# Designing a minibinder for a primase/polymerase domain

How does a small helical protein grip a surface where arginines and aspartates sit side by side, with little hydrophobic area among them? A charge that suits one neighbor may repel the next. That is the problem posed by this site on the N-terminal domain of a bifunctional DNA primase/polymerase from Actinomycetes.

Target sequence: MAGRGPVPVFCSGACRQAAYREWKAAEALPQELTARRRWVRRDESKRPVRADNGRPASVTNPFDRTTFPKASRSRHGVGLGFVLDAGDGLVCVDLDHALGTDGRPLPWAREILDRCPPTFVEVSPSGTGLHIWGRGRVRQGRRIRRADGAGIEVYGDGRYIAVGRRFGRAPLRVADLTELVAELTE

Starting 65-residue binder: MIDPEKMSFSEAVEVLANANYLGDDIPYLKEVYKALKGKLDSPEGKKHRKEAESFLKEIAEELFQ

Modelled complex:
Amino acid sequence: MAGRGPVPVFCSGACRQAAYREWKAAEALPQELTARRRWVRRDESKRPVRADNGRPASVTNPFDRTTFPKASRSRHGVGLGFVLDAGDGLVCVDLDHALGTDGRPLPWAREILDRCPPTFVEVSPSGTGLHIWGRGRVRQGRRIRRADGAGIEVYGDGRYIAVGRRFGRAPLRVADLTELVAELTE
Amino acid sequence: MIDPEKMSFSEAVEVLANANYLGDDIPYLKEVYKALKGKLDSPEGKKHRKEAESFLKEIAEELFQ
């Protein structure tokens, strides 16, 4: 789907490349994320930067965030980031070091994935973790360390998520994760 | 809903920044936009003038298609 507004008939070569980058990014992301004004860029060290000038972005300053089209078209940084805000009703379950060297989930991560309703999942930018996205409300982040080695973090507010790549054929939609989050944070 | 004329500068910024422009009350958001624009000469507005003007331009692209 094209971005908002018509593409001008006199679009430059740089303009066409920017539109292509936006289109490619949108193909791999659920609309529940792309419809929000929560977007930043990330630098090579996974720090958030402003899409308009590449300066450091604060996750608490709304002026440092922008729309998906502007962030996806930006050439600052090396990728996209999304700032969680509790008002959006979105959560991210971050499974740290969840993938083995073959790119398959470790047993503990598979167990958690099997309990999820079908929802958007991405491989973290490092390639070793998973981000499970969904609907829910988490005001304070939670860190859970389990005896089986699982490293689980749950965020819904005041936190920046470096966007990775779609895991397998994960749905491009988010599901309600209220029950999963409750189970993980008991 | 909070009366836009009673919002602080920060509250108006947060309302516009958090809006879902596909599902939210566009007429209300337009009033918040006008209220925030009117606060550019306030102490908070002057402190953040360039950022607030850029933000309002971006929001206007969404509100006034």

All structures and outcomes here come from computed predictions and may not reflect real binding. Every substitution is in the binder, and each trial is compared with the current lead, initially the starting design.

## V13F/E58R

Does V13F/E58R reduce binding to the target?

Yes, it is predicted to. The pair enlarges a hydrophobic side chain in helix 1 and reverses a charge in helix 3. Neither this variant nor the start settles convincingly on the target, so contacts cannot explain the loss. The start remains the current lead.

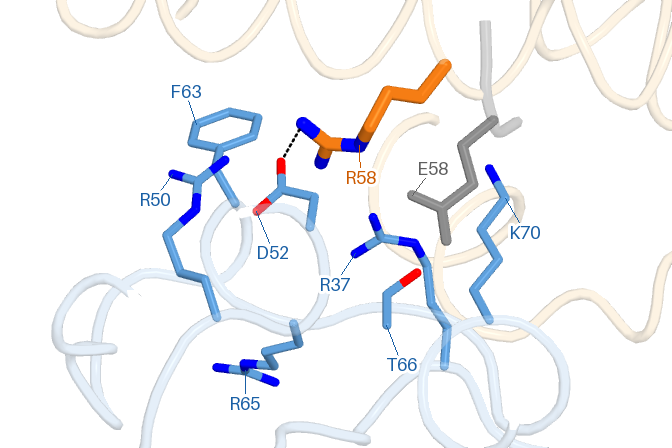
E58R near target R37, D52 and K70, with the old side chain gray, the new one orange and target residues blue. Only one of the repeated predictions is pictured each time, with dashes for its possible hydrogen bonds; only those that persist from model to model count as bonds in the text.

## Y21R/H48R

Does Y21R/H48R make a better or a worse binder?

A far better one, by prediction, and both substitutions are kept. The binder now has a defined placement. Its loop residue R21 hydrogen-bonds to the backbone of target T34 and A35, while R48 in helix 3 hydrogen-bonds to target N61 and rests against F63. Arginine's reach and hydrogen-bond donors plausibly help at both spots, though the credit cannot be divided.

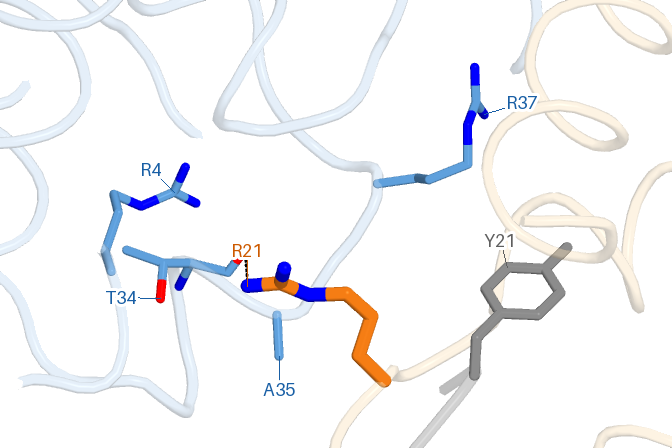
Y21R beside target T34, A35 and R37.

## S54K/E58D

Does S54K/E58D damage the interface?

No, predicted binding improves greatly, and this becomes the current lead. In helix 3, S54 had no lasting partner, whereas K54 forms a salt bridge with target D52. E58 reached target R37, T66 and K70; the shorter D58 pairs with K70 instead. Binder E14 and A17 also meet target P62, and N18 meets R38. Better charge matching may underlie the gain.

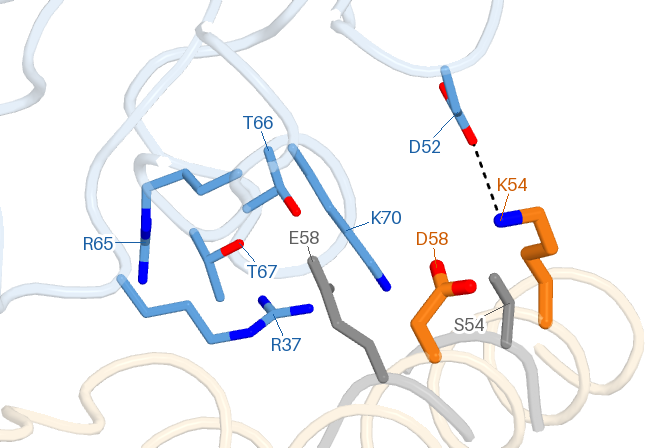
S54K/E58D among target R37, D52 and K70.

## N20E/E51Q

What consequence does N20E/E51Q have for binding?

Predicted binding becomes much weaker, so the pair is dropped. Loop position 20 shifts from target R36 to A35, with no salt bridge to reward its new charge. In helix 3, Q51 touches target F63 as E51 did. The recently gained contacts with target P62 and R38 disappear, and binder E14 nears the similarly negative target D85.

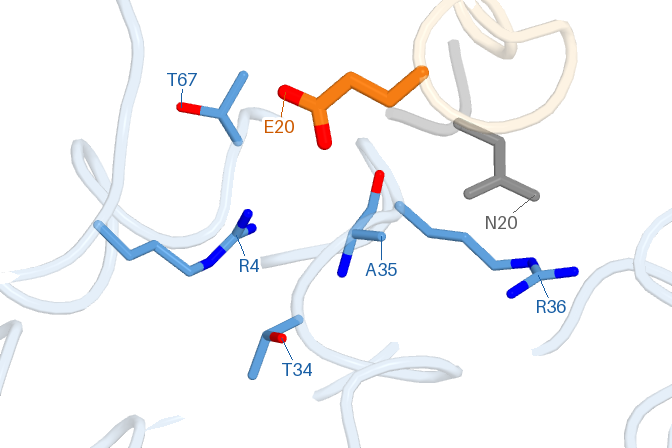
N20E beside target A35 and R36.

## E51Q

Suppose E51Q is introduced alone. Is binding predicted to drop?

No, it stays about level, and the current lead stands. Glutamine keeps the contact with target F63 and removes a negative charge near target D64, apparently to little benefit. The previous loss therefore seems to stem from N20E or from the combination.

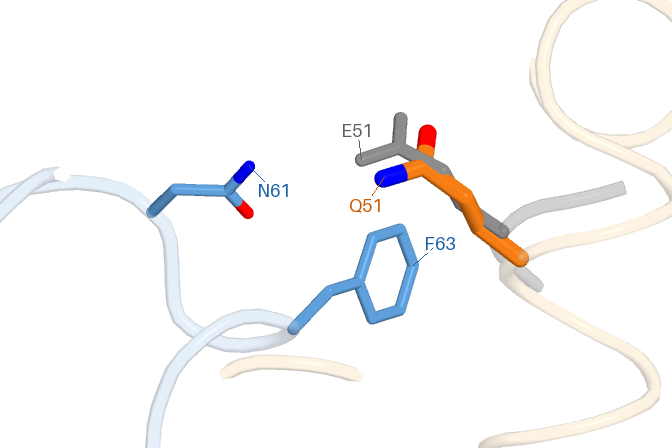
E51Q beside target N61 and F63.

## E14H/N20K

After E14H/N20K, how well does the binder bind?

Less well, the prediction says, and neither is retained. In helix 1, E14 touched target P62 and formed a salt bridge with R65; H14 has no persistent partner. K20 lies against target A35 and brings a positive charge near R36, while binder N18 loses target R38 and R65. Lost attraction and added repulsion could both contribute.

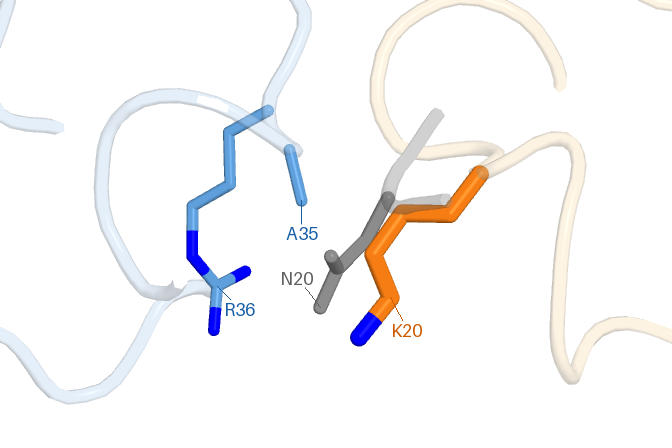
N20K beside target A35 and R36.

## E51H/E61N

Does E51H/E61N weaken binding?

Yes, the predicted loss is large, and the pair is discarded. In helix 3, E51 lay against target F63 and E61 paired with target K70; the variant cannot be placed reliably. Since position 51 tolerated losing its charge, the missing salt bridge is a suspect, but histidine's ring may also fit poorly.

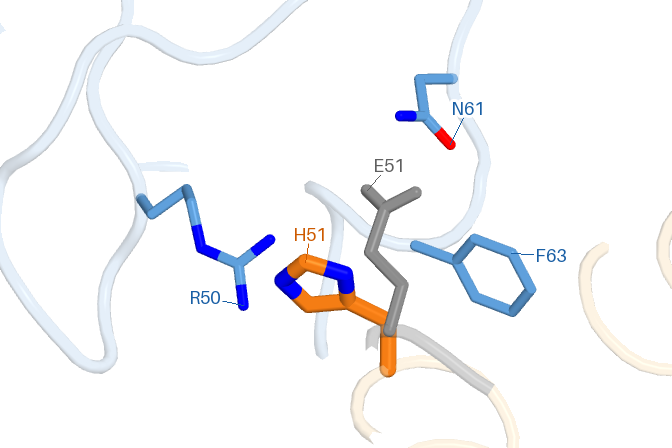
E51H near target R50, N61 and F63.

## A19D/R48Y

Is the binder better or worse with A19D/R48Y?

Much worse in the model, so the current lead stays. Loop residue A19 made a backbone hydrogen bond with target R37, and R48 engaged target N61 and F63. The variant has no dependable placement. Aspartate might disturb the loop, or the rigid tyrosine might miss arginine's hydrogen bond.

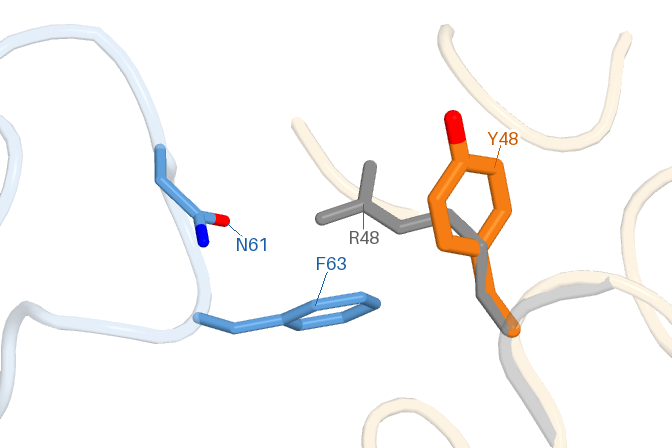
R48Y near target N61 and F63, with the variant laid onto the earlier design's pose.

## N20E/L22Y

Is N20E/L22Y harmful to the interface?

No, binding is expected to benefit, and both loop substitutions carry forward. E20 keeps asparagine's contact with target R36 and adds a salt bridge to R38, despite the nearby acid D88. L22 touched target Q31 and A35, but Y22 holds on to neither. Binder A17 gains a backbone hydrogen bond to target R38 and R21 reaches G87, while E14 and A17 leave target P62 and N18 stops lying against R38.

N20E was earlier part of a large predicted loss, so its value seems to depend on context. Y22 may let the loop settle where glutamate can reach target R38.

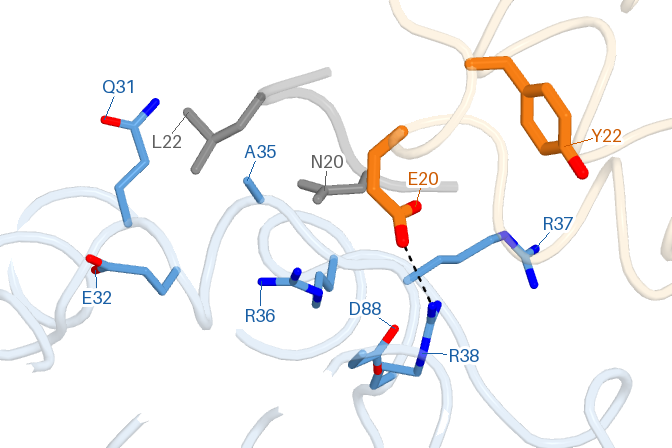
N20E/L22Y near target A35, R36, R38 and D88.

## N18T

What does N18T do to binding?

Predicted binding becomes stronger, making this the current lead. In the loop, N18 hydrogen-bonded to target R38, whereas T18 nestles against it. Threonine's branched, partly nonpolar side chain may fit that arginine better or steady the loop. A hydrogen bond is not always the more valuable contact.

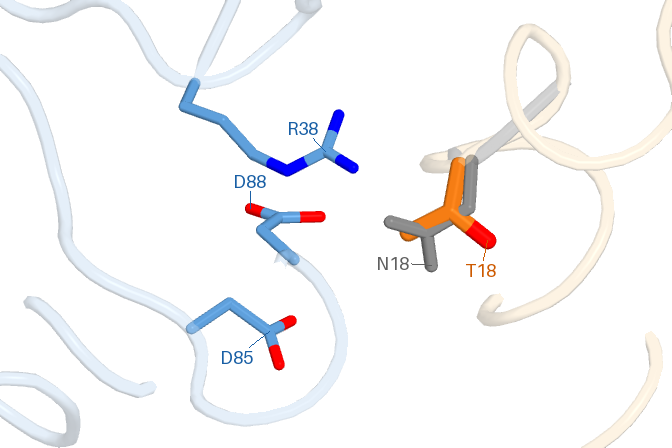
N18T near target R38, D85 and D88.

## E14F/R21Y

With E14F/R21Y in place, is binding predicted to fall?

Yes, sharply, and the pair is dropped. By now binder R21 forms salt bridges with target D85 and D88 and touches G87, while E14 sits near the negative D85. The variant's placement is uncertain. Tyrosine cannot replace those salt bridges, a likely cost, though F14 may share the blame.

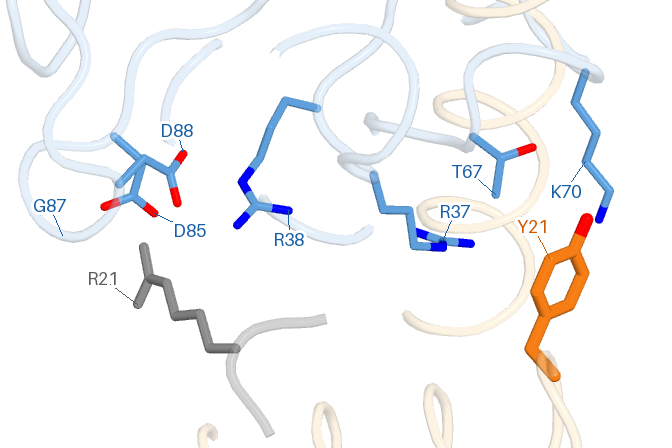
R21Y near target D85, G87 and D88, with the variant laid onto the earlier design's pose.

## E14V/A17Y

How well does the binder bind after E14V/A17Y?

Far less well, by prediction, so neither is kept. Valine removes the acid near target D85, and tyrosine adds bulk where the backbone of A17 hydrogen-bonds to target R38. No convincing complex emerges. Crowding at this end of helix 1 is plausible, but the pair does not isolate it.

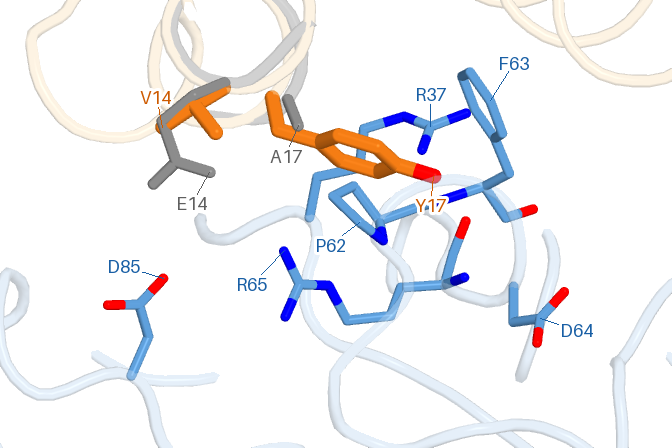
E14V/A17Y near target P62, R65 and D85, with the variant laid onto the earlier design's pose.

## R21V/R48L

Does R21V/R48L lessen binding?

Yes, heavily in the model, and the current lead is unchanged. Valine cannot pair with target D85 and D88 as R21 did. Leucine could in principle cover target F63, but cannot make R48's hydrogen bond to target N61. The binder loses its defined placement, suggesting that hydrophobic groups cannot stand in for both arginines.

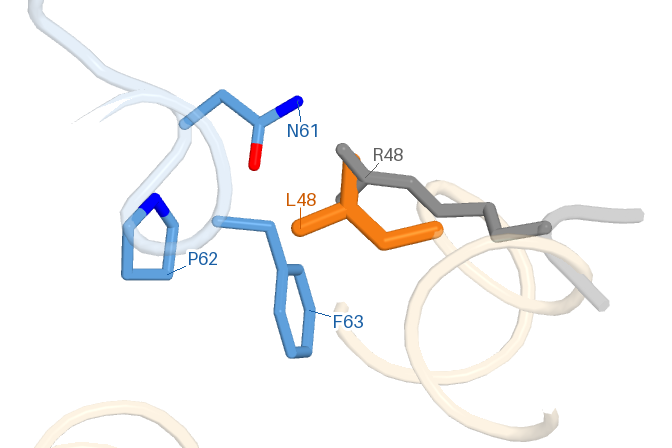
R48L near target N61, P62 and F63.

## D58E

Does D58E make the binder better or worse?

Neither; predicted binding is comparable, and D58 stays. The longer glutamate trades a salt bridge with target K70 for one with R37, and approaches the negative target D52. Either acid seems to serve, hinting that S54K drove the earlier gain, although the loop has changed since then.

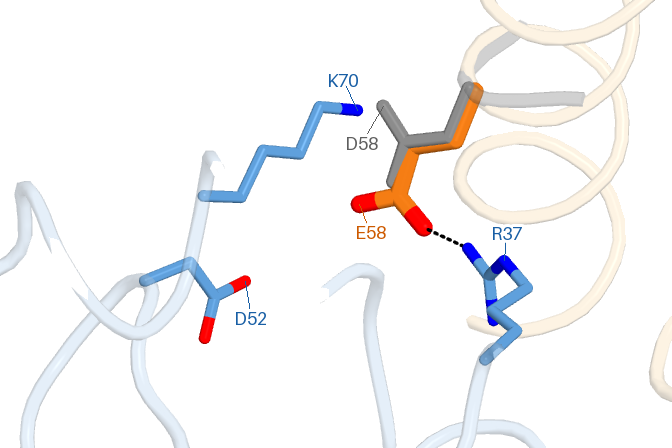
D58E among target R37, D52 and K70.

## A17R

Does A17R hurt the interface?

Yes, predicted binding suffers greatly, and alanine stays. A17 brought its backbone within hydrogen-bonding distance of target R38; with arginine, the binder finds no reliable position. Repulsion from target R38 may contribute, but bulk would also account for the loss with the pair containing A17Y.

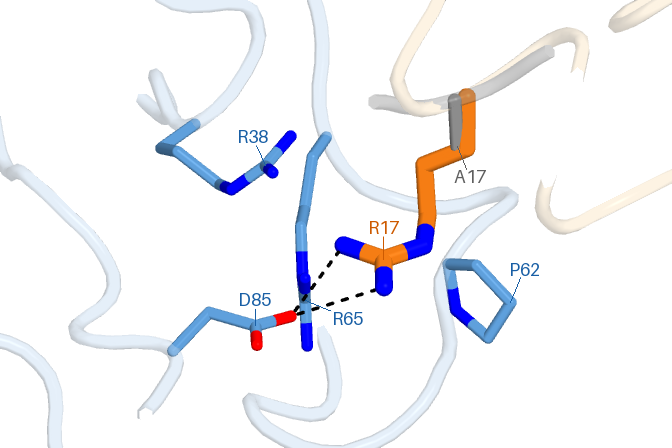
A17R near target R38, P62, R65 and D85.

## R21A/R48K

What is the effect of R21A/R48K on binding?

It is predicted to become much weaker, and the pair is not kept. A21 gives up target D85, G87 and D88. K48 still touches target F63 but lacks the hydrogen bond to N61, despite keeping the charge. Binder A17, T18 and E20 all lose target R38, which pairs with binder E14 instead. The arginines may thus help position the surrounding interface.

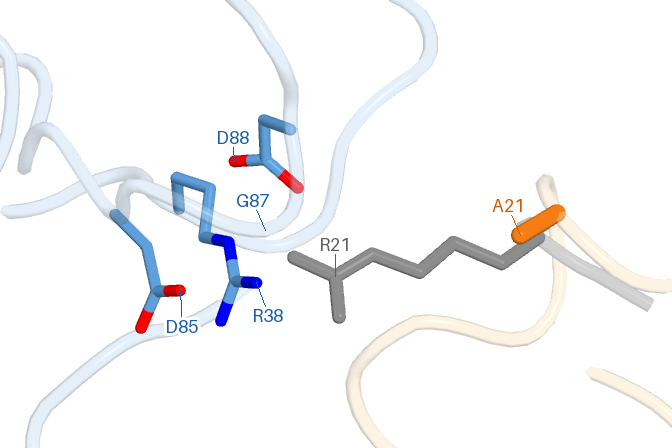
R21A near target R38, D85, G87 and D88.

## What this target wants from a binder

The best design is the one reached with N18T, carrying N18T/N20E/Y21R/L22Y/H48R/S54K/E58D. It has a confidently modelled interface and is predicted to bind far better than the start.

Final sequence: MIDPEKMSFSEAVEVLATAERYGDDIPYLKEVYKALKGKLDSPEGKKRRKEAEKFLKDIAEELFQ

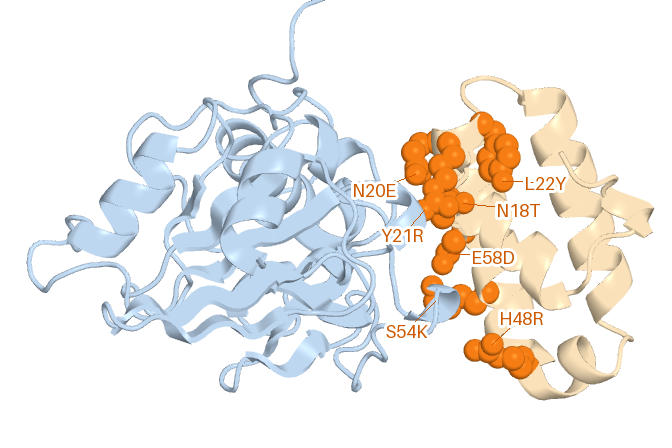
The final complex, with the target pale blue, the binder pale orange and side chains that differ from the start as orange spheres.

Around target R38, the predictions favor a small residue at binder position 17, threonine at 18, and glutamate at 20 when accompanied by Y22. Arginine at 21 reaches the target's acidic D85 and D88.

Around target F63, they favor arginine at binder position 48, which also hydrogen-bonds to target N61. Binder F9, V13 and F55 supply hydrophobic cover, and position 51 accepts glutamate or glutamine. Further along helix 3, the favored pattern is lysine at 54 for target D52, then acids at 58, 61 and 62 facing target K70 and R37.

The predictions argue against bulk at binder position 17, a positive charge at 20, removing the acids at 14 or 61, and replacing R21 or R48. Apart from A17R, those warnings rest on paired substitutions, so the individual costs remain uncertain.